The target is a RadC-like JAB domain-containing protein from Rathayibacter.

Target sequence: MTTERHHPLDPPESDTMTTLDHAAPAPHLDTPLLNAPLLNDRELRERVSSLIGPAYRRALWPIFLDRDGVQLPILYPVDGLPVHPDEEKTERIVAILAKAVAHQDVGSIAFALERPGRAFLGATDRVLARHLAAACHRRAIPLRALLLVHDEGVRVVAATEYAAATT

Starting nanobody: QVKLQESGGGLVQPGESLTLSCAVSVRNAGFLIMGWYRQAPGKQREMVASIFGDLSPKYLDSVKGRFTVSRDNTKNTVKLQMNSLKPEDTAIYYCNAERIDWGGEYNYWGQGTQVTVSS

The predicted pose of the binder on its target:
Amino acid sequence: MTTERHHPLDPPESDTMTTLDHAAPAPHLDTPLLNAPLLNDRELRERVSSLIGPAYRRALWPIFLDRDGVQLPILYPVDGLPVHPDEEKTERIVAILAKAVAHQDVGSIAFALERPGRAFLGATDRVLARHLAAACHRRAIPLRALLLVHDEGVRVVAATEYAAATT
Amino acid sequence: QVKLQESGGGLVQPGESLTLSCAVSVRNAGFLIMGWYRQAPGKQREMVASIFGDLSPKYLDSVKGRFTVSRDNTKNTVKLQMNSLKPEDTAIYYCNAERIDWGGEYNYWGQGTQVTVSS
């Protein structure tokens, strides 16, 4: 099947015609939807779909949640999701994110990996996911989830999809 | 390419106030964390005030209630209001900005501005 989504034209999965105060790609500002806890993977996926949409570029999106699962009002895409992941560079990124955890009431971080392509997690995606997860673990940052933002939308990535087969 | 330049330092008496300003050479440089550090002679550089995104600032305990950090989005500046200054606040004050970047250029420092509070 040829995907209809090689163009960055699709609206967010939210179908309300009214009153969300945020627009991609602006820094997120106060909206009533940000005050609701994201209690499960479906709600997290829907939030990411609403904020980022289907992929139109390569970017890493850290998503900060408080201890109740409420998204903090920070929208910060990191341009240039690498095609050749480098564990040292990934560690440096997570080290900067750890400063946020130390200075704020952050309970966990999720990452959305945005890149054009299919919903299939490729080898490069798996290496980057492993590097992100390992860096969070080394720094005692709770990793809430990894999500893949692809041509057709957003999906949650299970840890078994990128973990080494030693357990 | 990104440069940070501090201004507003000087010599003051205890109890007086100063406002430090940090000019950023590039608008919308995408900084995640901005703030102020200080270094007194013979001491390690320490964080004084930090802004993470749009969240409430964090402060070194010894300056809480006396110092206020803010961003001026219209002027592309970060300011540190220092009230009730004490001799132990004497230091070189540095503006700092950090962004996340796969290319490795993620941490920027200004040249520093001297603040001296006479004892």

Every structure and binding outcome here is a computer prediction, not a measurement.

Q: The binder's Gly30 and Ser56 make backbone hydrogen bonds to target Tyr76 and Gln104, respectively. Is it true that Gly30Leu + Ser56Asp leaves predicted binding unaffected?

A: Yes, essentially, so the starting design remains the incumbent. Leu30 keeps its bond and adds packing against target Tyr76, while Asp56 only grazes Gln104. The gain and loss may cancel.

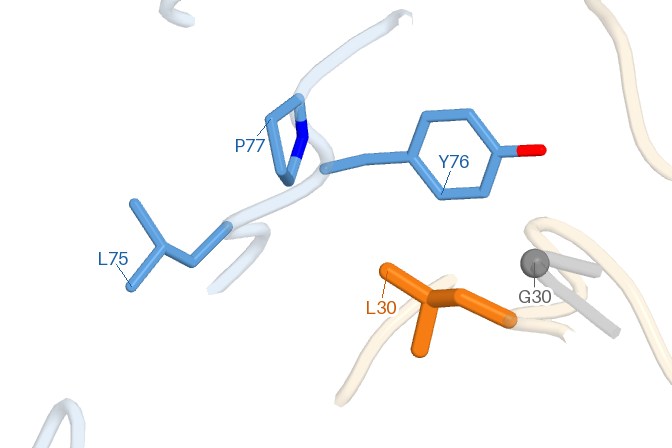
Gly30Leu beside target Tyr76, with the old binder overlaid on the new pose, the old side chain gray, the new one orange and target residues blue. Here and below, any dashes link polar atoms that lie close in one sampled model; a bond that most other predictions lack is treated as absent in the text.

Q: Binder Leu55 rests on target Ile74 and Gln104, and Trp102 nestles among target residues including Leu60, Pro82, Thr90 and Ile93. Suppose Leu55Gln + Trp102Phe were present. Would predicted binding suffer?

A: No, it is about as good as before, and the incumbent stays. Gln55 moves to target Pro73, and Phe102 keeps all of tryptophan's partners except Thr90. A smaller aromatic ring seems adequate for this largely hydrophobic pocket.

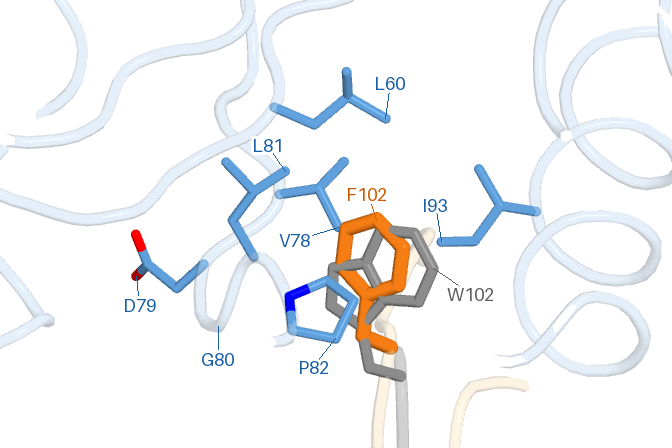
Trp102Phe among target Leu60, Val78, Leu81, Pro82 and Ile93.

Q: Binder Gly30 bonds to target Tyr76, while Phe52 touches target Phe64, Ile74, Ala100 and Gln104. Claim: Gly30Asp + Phe52Arg and the incumbent are predicted to bind about equally. True or false?

A: True, so neither mutation is kept. Arg52 trades the ring's packing for a hydrogen bond to the backbone of target Ala100. The pose shifts and binder Glu98 loses its salt bridge to target Lys99, but new hydrogen bonds elsewhere may compensate.

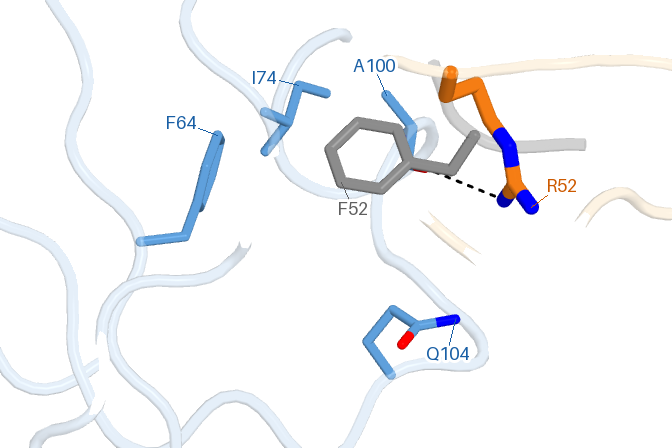
Phe52Arg with target Phe64, Ile74, Ala100 and Gln104.

Q: Binder Asp101 grazes target Val78, and Tyr106 lies against the target's helical Arg92 and Ile96. Would Asp101Phe + Tyr106Arg leave predicted binding unchanged?

A: No, it drops. In a shifted pose, Phe101 makes only glancing contacts and Arg106 finds no lasting partner. Replacing an aromatic ring with a positive charge near target Arg92 is a plausible cause, though the mutations are not separated.

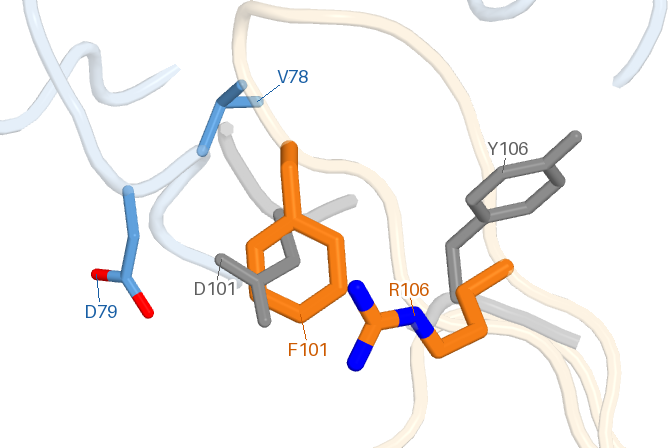
Asp101Phe + Tyr106Arg with target Val78 and Asp79, the old binder overlaid on the new pose.

Q: Suppose Phe52Asn + Tyr106Gln replaced the binder rings that cover the target around Ile74 and Ile96. Would the model predict a poorer binder?

A: Yes, a poorer one. Asn52 bonds to the backbone of target Ala100, Gln106 has no stable contact, and the pose moves. Since an earlier candidate tolerates a polar residue at 52, suspicion falls on the lost packing at 106.

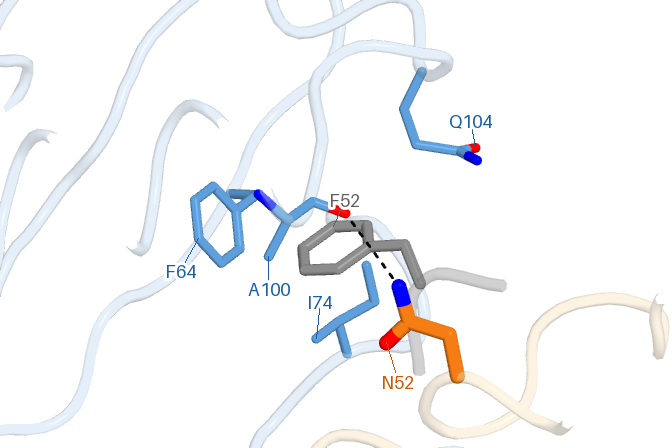
Phe52Asn with target Phe64, Ile74, Ala100 and Gln104.

Q: Binder Gly30 has its backbone bond to target Tyr76, while Gly53 has no regular partner. Claim: Gly30Asp + Gly53Ser matches the incumbent in predicted binding. True or false?

A: False; this candidate is predicted to bind better and becomes the incumbent. Asp30 keeps the bond, Ser53 meets target Ile74, and binder Trp102 gains a hydrogen bond to the backbone of target Gly80. Replacing flexible glycines may also steady the loops, but neither mutation can take sole credit.

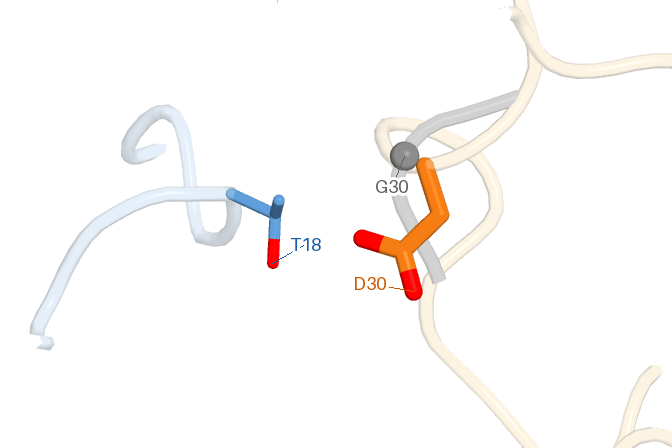
Gly30Asp with target Thr18.

Q: Binder Ile100 makes a backbone bond to target Tyr76 and fits against Tyr76, Val78, Ile93, Ile96 and Leu97. Binder Tyr106 covers target Arg92 and Ile96. Is predicted binding unaffected by Ile100Tyr + Tyr106Leu?

A: No, it falls sharply. Both new residues keep the old packing partners, and Tyr100 even reaches target Pro62, so the contacts don't explain the loss. Perhaps tyrosine is too bulky or polar for this hydrophobic site.

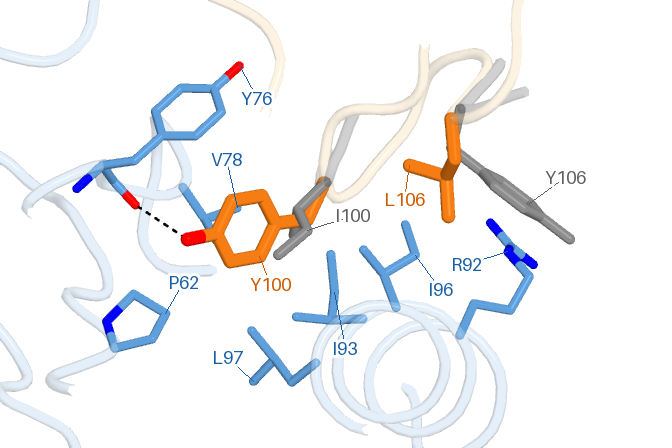
Ile100Tyr + Tyr106Leu with target Pro62, Tyr76, Arg92, Ile93 and Ile96.

Q: Binder Asp30 bonds through its backbone to target Tyr76, and Asp101 brushes target Ile93. Suppose Asp30Ser + Asp101Glu were present. Would predicted binding weaken?

A: Yes, it would. Ser30 preserves the bond and Glu101 stays at the fringe of the interface, leaving no clear explanation in the contacts.

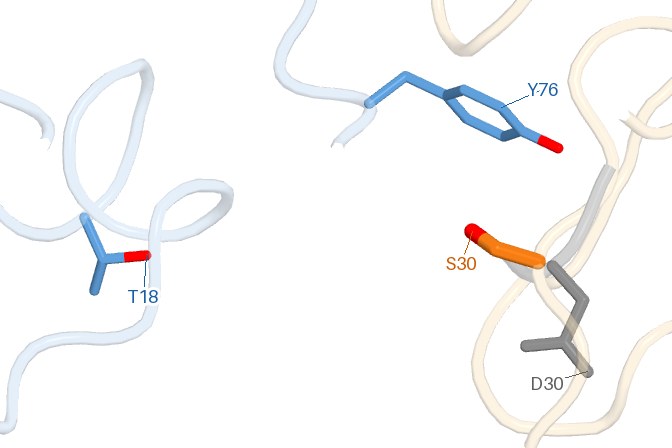
Asp30Ser with target Thr18 and Tyr76.

Q: Binder Phe52 now touches target Phe64, Ile74, Ala100, His103 and Gln104, and Tyr106 still meets target Arg92 and Ile96. Claim: Phe52Val + Tyr106Phe is predicted to bind about as well as the incumbent. True or false?

A: False; predicted binding improves, and both mutations carry forward. Val52 retains target Ala100, His103 and Gln104, while Phe106 extends its reach to target Lys89 and Ile93. Binder Trp102 also engages Lys89. Shedding the hydroxyl may let the ring at 106 settle against the helix, although valine could contribute too.

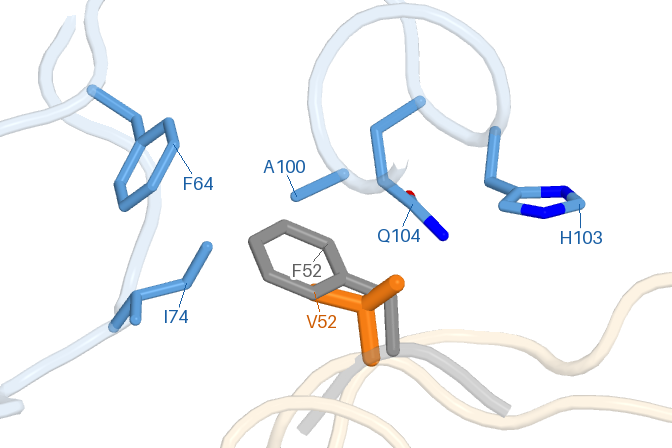
Phe52Val with target Phe64, Ile74, Ala100, His103 and Gln104.

Q: In the binder, Asp54 has no stable partner, Leu55 leans on target Pro73, Ile74 and Gln104, and Glu105 skims target Arg92. Is it true that Asp54Gly + Leu55Gly + Glu105Tyr leaves predicted binding as it is?

A: No, it declines. The pose shifts, with Gly54 just reaching the target, Gly55 making a backbone bond with target Pro73, and Tyr105 meeting target Ile96. These gains may not repay the loss of leucine's packing and the added loop flexibility.

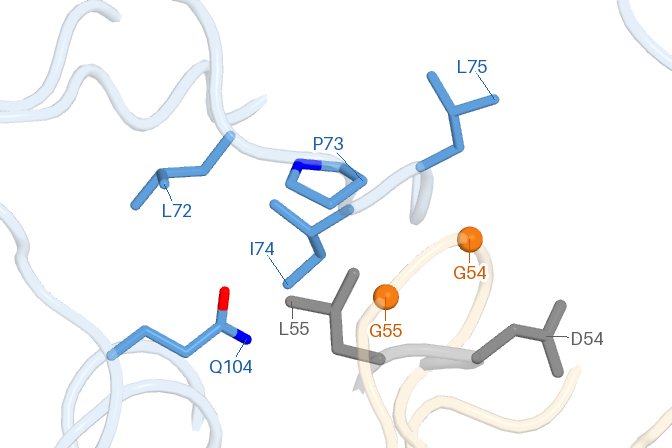
Asp54Gly + Leu55Gly beside target Leu72 through Leu75 and Gln104.

Q: Binder Phe31 lightly touches target Tyr76, and Leu55 spans target Pro73, Ile74 and Gln104. Suppose the binder carried Phe31Leu + Leu55Gly. Would it be expected to bind less well?

A: Yes. Leu31 stays peripheral, Gly55 loses hold of the target, and binder Ser53, Ser56 and Lys58 each lose a contact. Leucine at 55 probably helps seat this whole loop, CDR2.

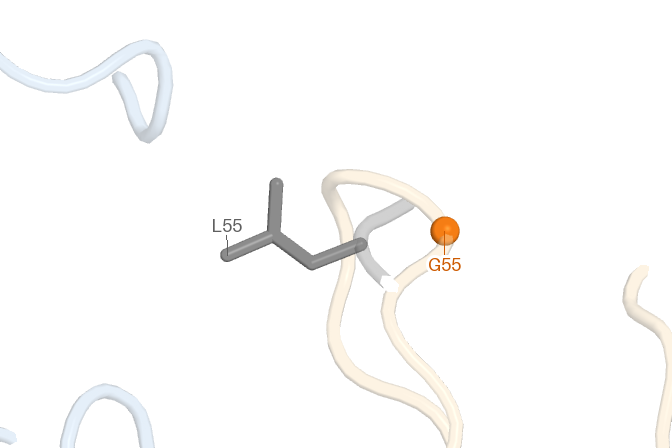
Leu55Gly with the old binder overlaid on the new pose and no target residue near enough to draw.

Q: Binder Lys58 rests against target His103, and Glu105 grazes target Arg92. Claim: Lys58Asn + Glu105Tyr ties with the incumbent in predicted binding. True or false?

A: False; the candidate is predicted to bind worse. Tyr105 gains target Ile96, but Asn58 hardly reaches His103. The shifted pose also breaks the bonds from binder Asp30 and Ser56 to the target, which may outweigh the new packing.

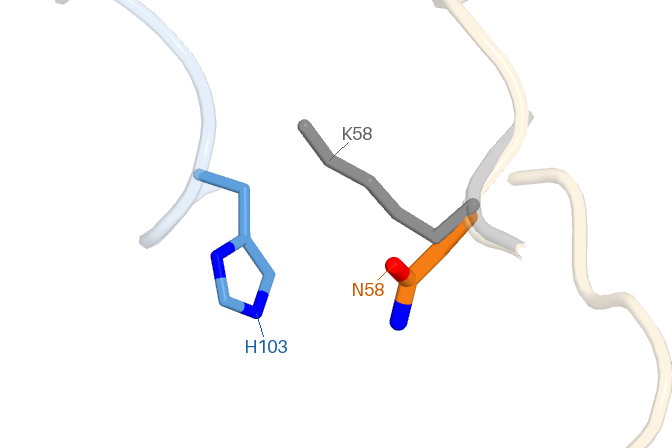
Lys58Asn near target His103, with the old binder overlaid on the new pose.

Q: Binder Ser53 touches target Ile74, Leu55 covers target Pro73, Ile74 and Gln104, and Glu105 brushes target Arg92. Would Ser53Tyr + Leu55Gly + Glu105Gln leave predicted binding unaffected?

A: No, it drops. Tyr53 lies along target Ile74 through Tyr76, Gly55 bonds to Pro73 and Gln105 reaches Ile96, but the pose moves and binder Ile33 and Glu98 lose their packing against target Lys99. Removing Leu55 is again a possible culprit.

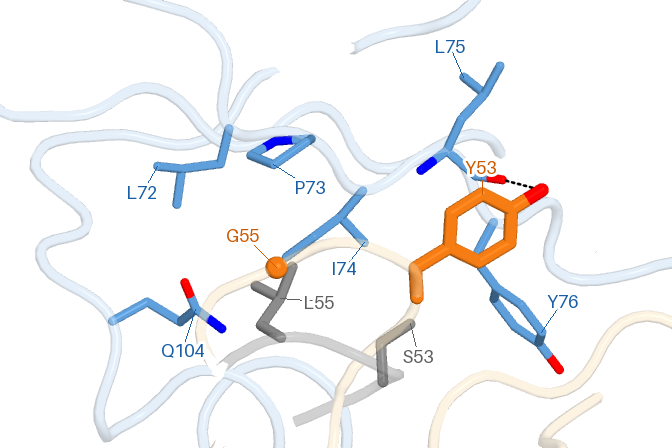
Ser53Tyr + Leu55Gly beside target Leu72 through Tyr76 and Gln104.

Q: Binder Asp30 and Ser56 make backbone bonds to target Tyr76 and Gln104, with Leu55 against target Pro73, Ile74 and Gln104. Suppose Asp30Asn + Leu55Thr + Ser56Ala were present. Would predicted binding be poorer?

A: Yes, poorer. All those contacts survive, Asn30 adds packing against target Tyr76, and Thr55 adds a hydrogen bond to Gln104, so contacts offer no explanation. Both candidates that remove Asp30 lose ground, hinting that its charge matters, though neither changes it alone.

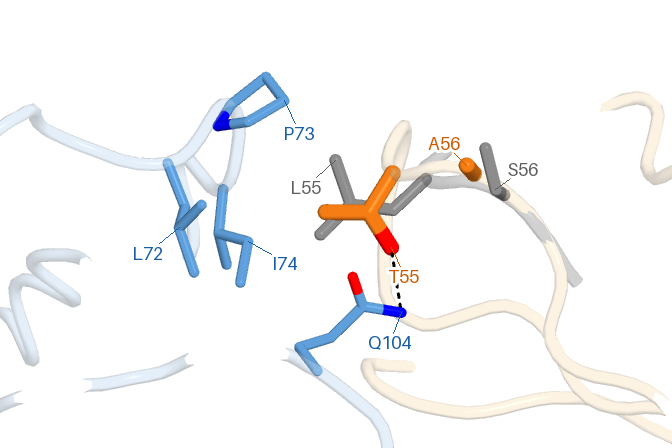
Leu55Thr + Ser56Ala with target Leu72, Pro73, Ile74 and Gln104.

Q: Binder Val52 touches target Ala100, His103 and Gln104, while Trp102 sits among target Gly80, Pro82, Lys89, Ile93 and Leu128. Claim: Val52Tyr + Trp102Thr and the incumbent have similar predicted binding. True or false?

A: False; the candidate is predicted to bind far worse. Thr102 makes hydrogen bonds but none of tryptophan's packing. Tyr52 keeps target Ala100 and His103, while the shifted pose pulls binder Ser53 and Leu55 off target Ile74. With phenylalanine tolerated at 102 earlier, an underfilled pocket is the likeliest cause.

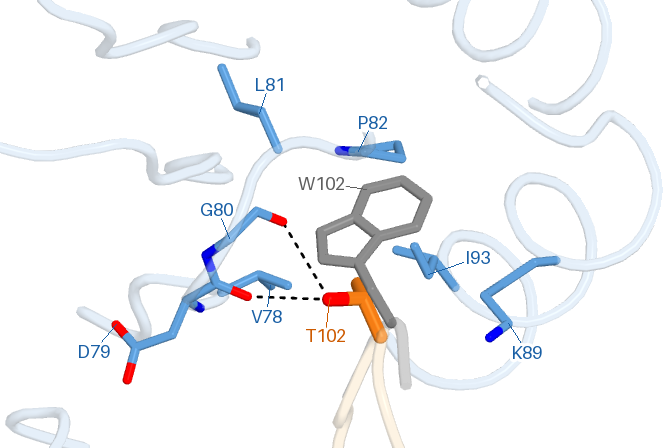
Trp102Thr with target Val78 through Pro82, Lys89 and Ile93.

Q: Binder Asp54 lacks a regular partner, Lys58 meets target His103, and Glu105 skims target Arg92. Is it true that Asp54Gly + Lys58Asn + Glu105Tyr leaves predicted binding unchanged?

A: No, it rises, making this the new incumbent. In a shifted pose, Asn58 both touches and hydrogen-bonds to target His103, and Tyr105 lies against Ile96. Gly54 only brushes target Pro73, yet it is the sole difference from the unsuccessful Lys58Asn + Glu105Tyr. In this combination, glycine may let the loop reseat while Leu55 keeps its grip.

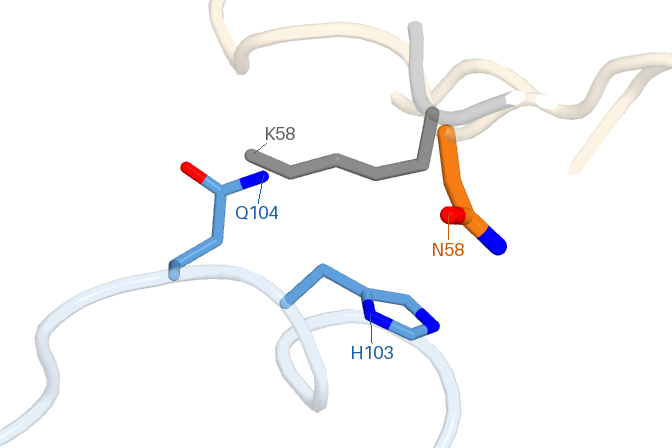
Lys58Asn with target His103 and Gln104.

That candidate is the best overall and is predicted to bind far better than the start. It carries Gly30Asp + Phe52Val + Gly53Ser + Asp54Gly + Lys58Asn + Glu105Tyr + Tyr106Phe.

Final sequence: QVKLQESGGGLVQPGESLTLSCAVSVRNADFLIMGWYRQAPGKQREMVASIVSGLSPNYLDSVKGRFTVSRDNTKNTVKLQMNSLKPEDTAIYYCNAERIDWGGYFNYWGQGTQVTVSS

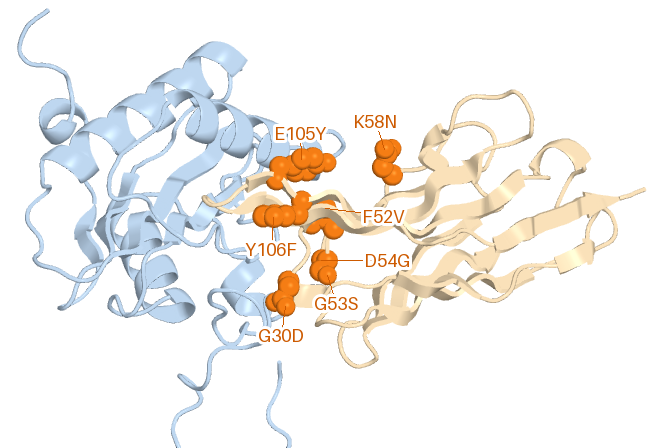
The final complex, with the target pale blue, the binder pale orange and side chains that differ from the start as orange spheres.

For this target, the predictions favor hydrophobic anchors in the binder's CDR3 loop: isoleucine at 100 against target Tyr76, Ile93 and Ile96, and an aromatic ring at 102 in the pocket around target Pro82 and Leu128. They also favor an aromatic residue at 106, although it is not a main contact in the final pose. Alongside these, binder Leu32 and Ile33 cover target Tyr76, Lys99 and Ala100, and binder Glu98 pairs with Lys99.

In CDR2, the preferred arrangement has leucine at 55 against the target's Leu72 to Ile74 stretch, with compact residues at 52 and 53. Binder Asn58 and Tyr105 pay off as a pair once Gly54 joins them, and Asp30 appears worth keeping.

The predictions argue against glycine at 55, tyrosine at 100, a small polar residue at 102 and flexible polar side chains at 106, though each appears only alongside other mutations. Extra contacts alone are a poor guide, since several candidates gain them and still lose predicted affinity.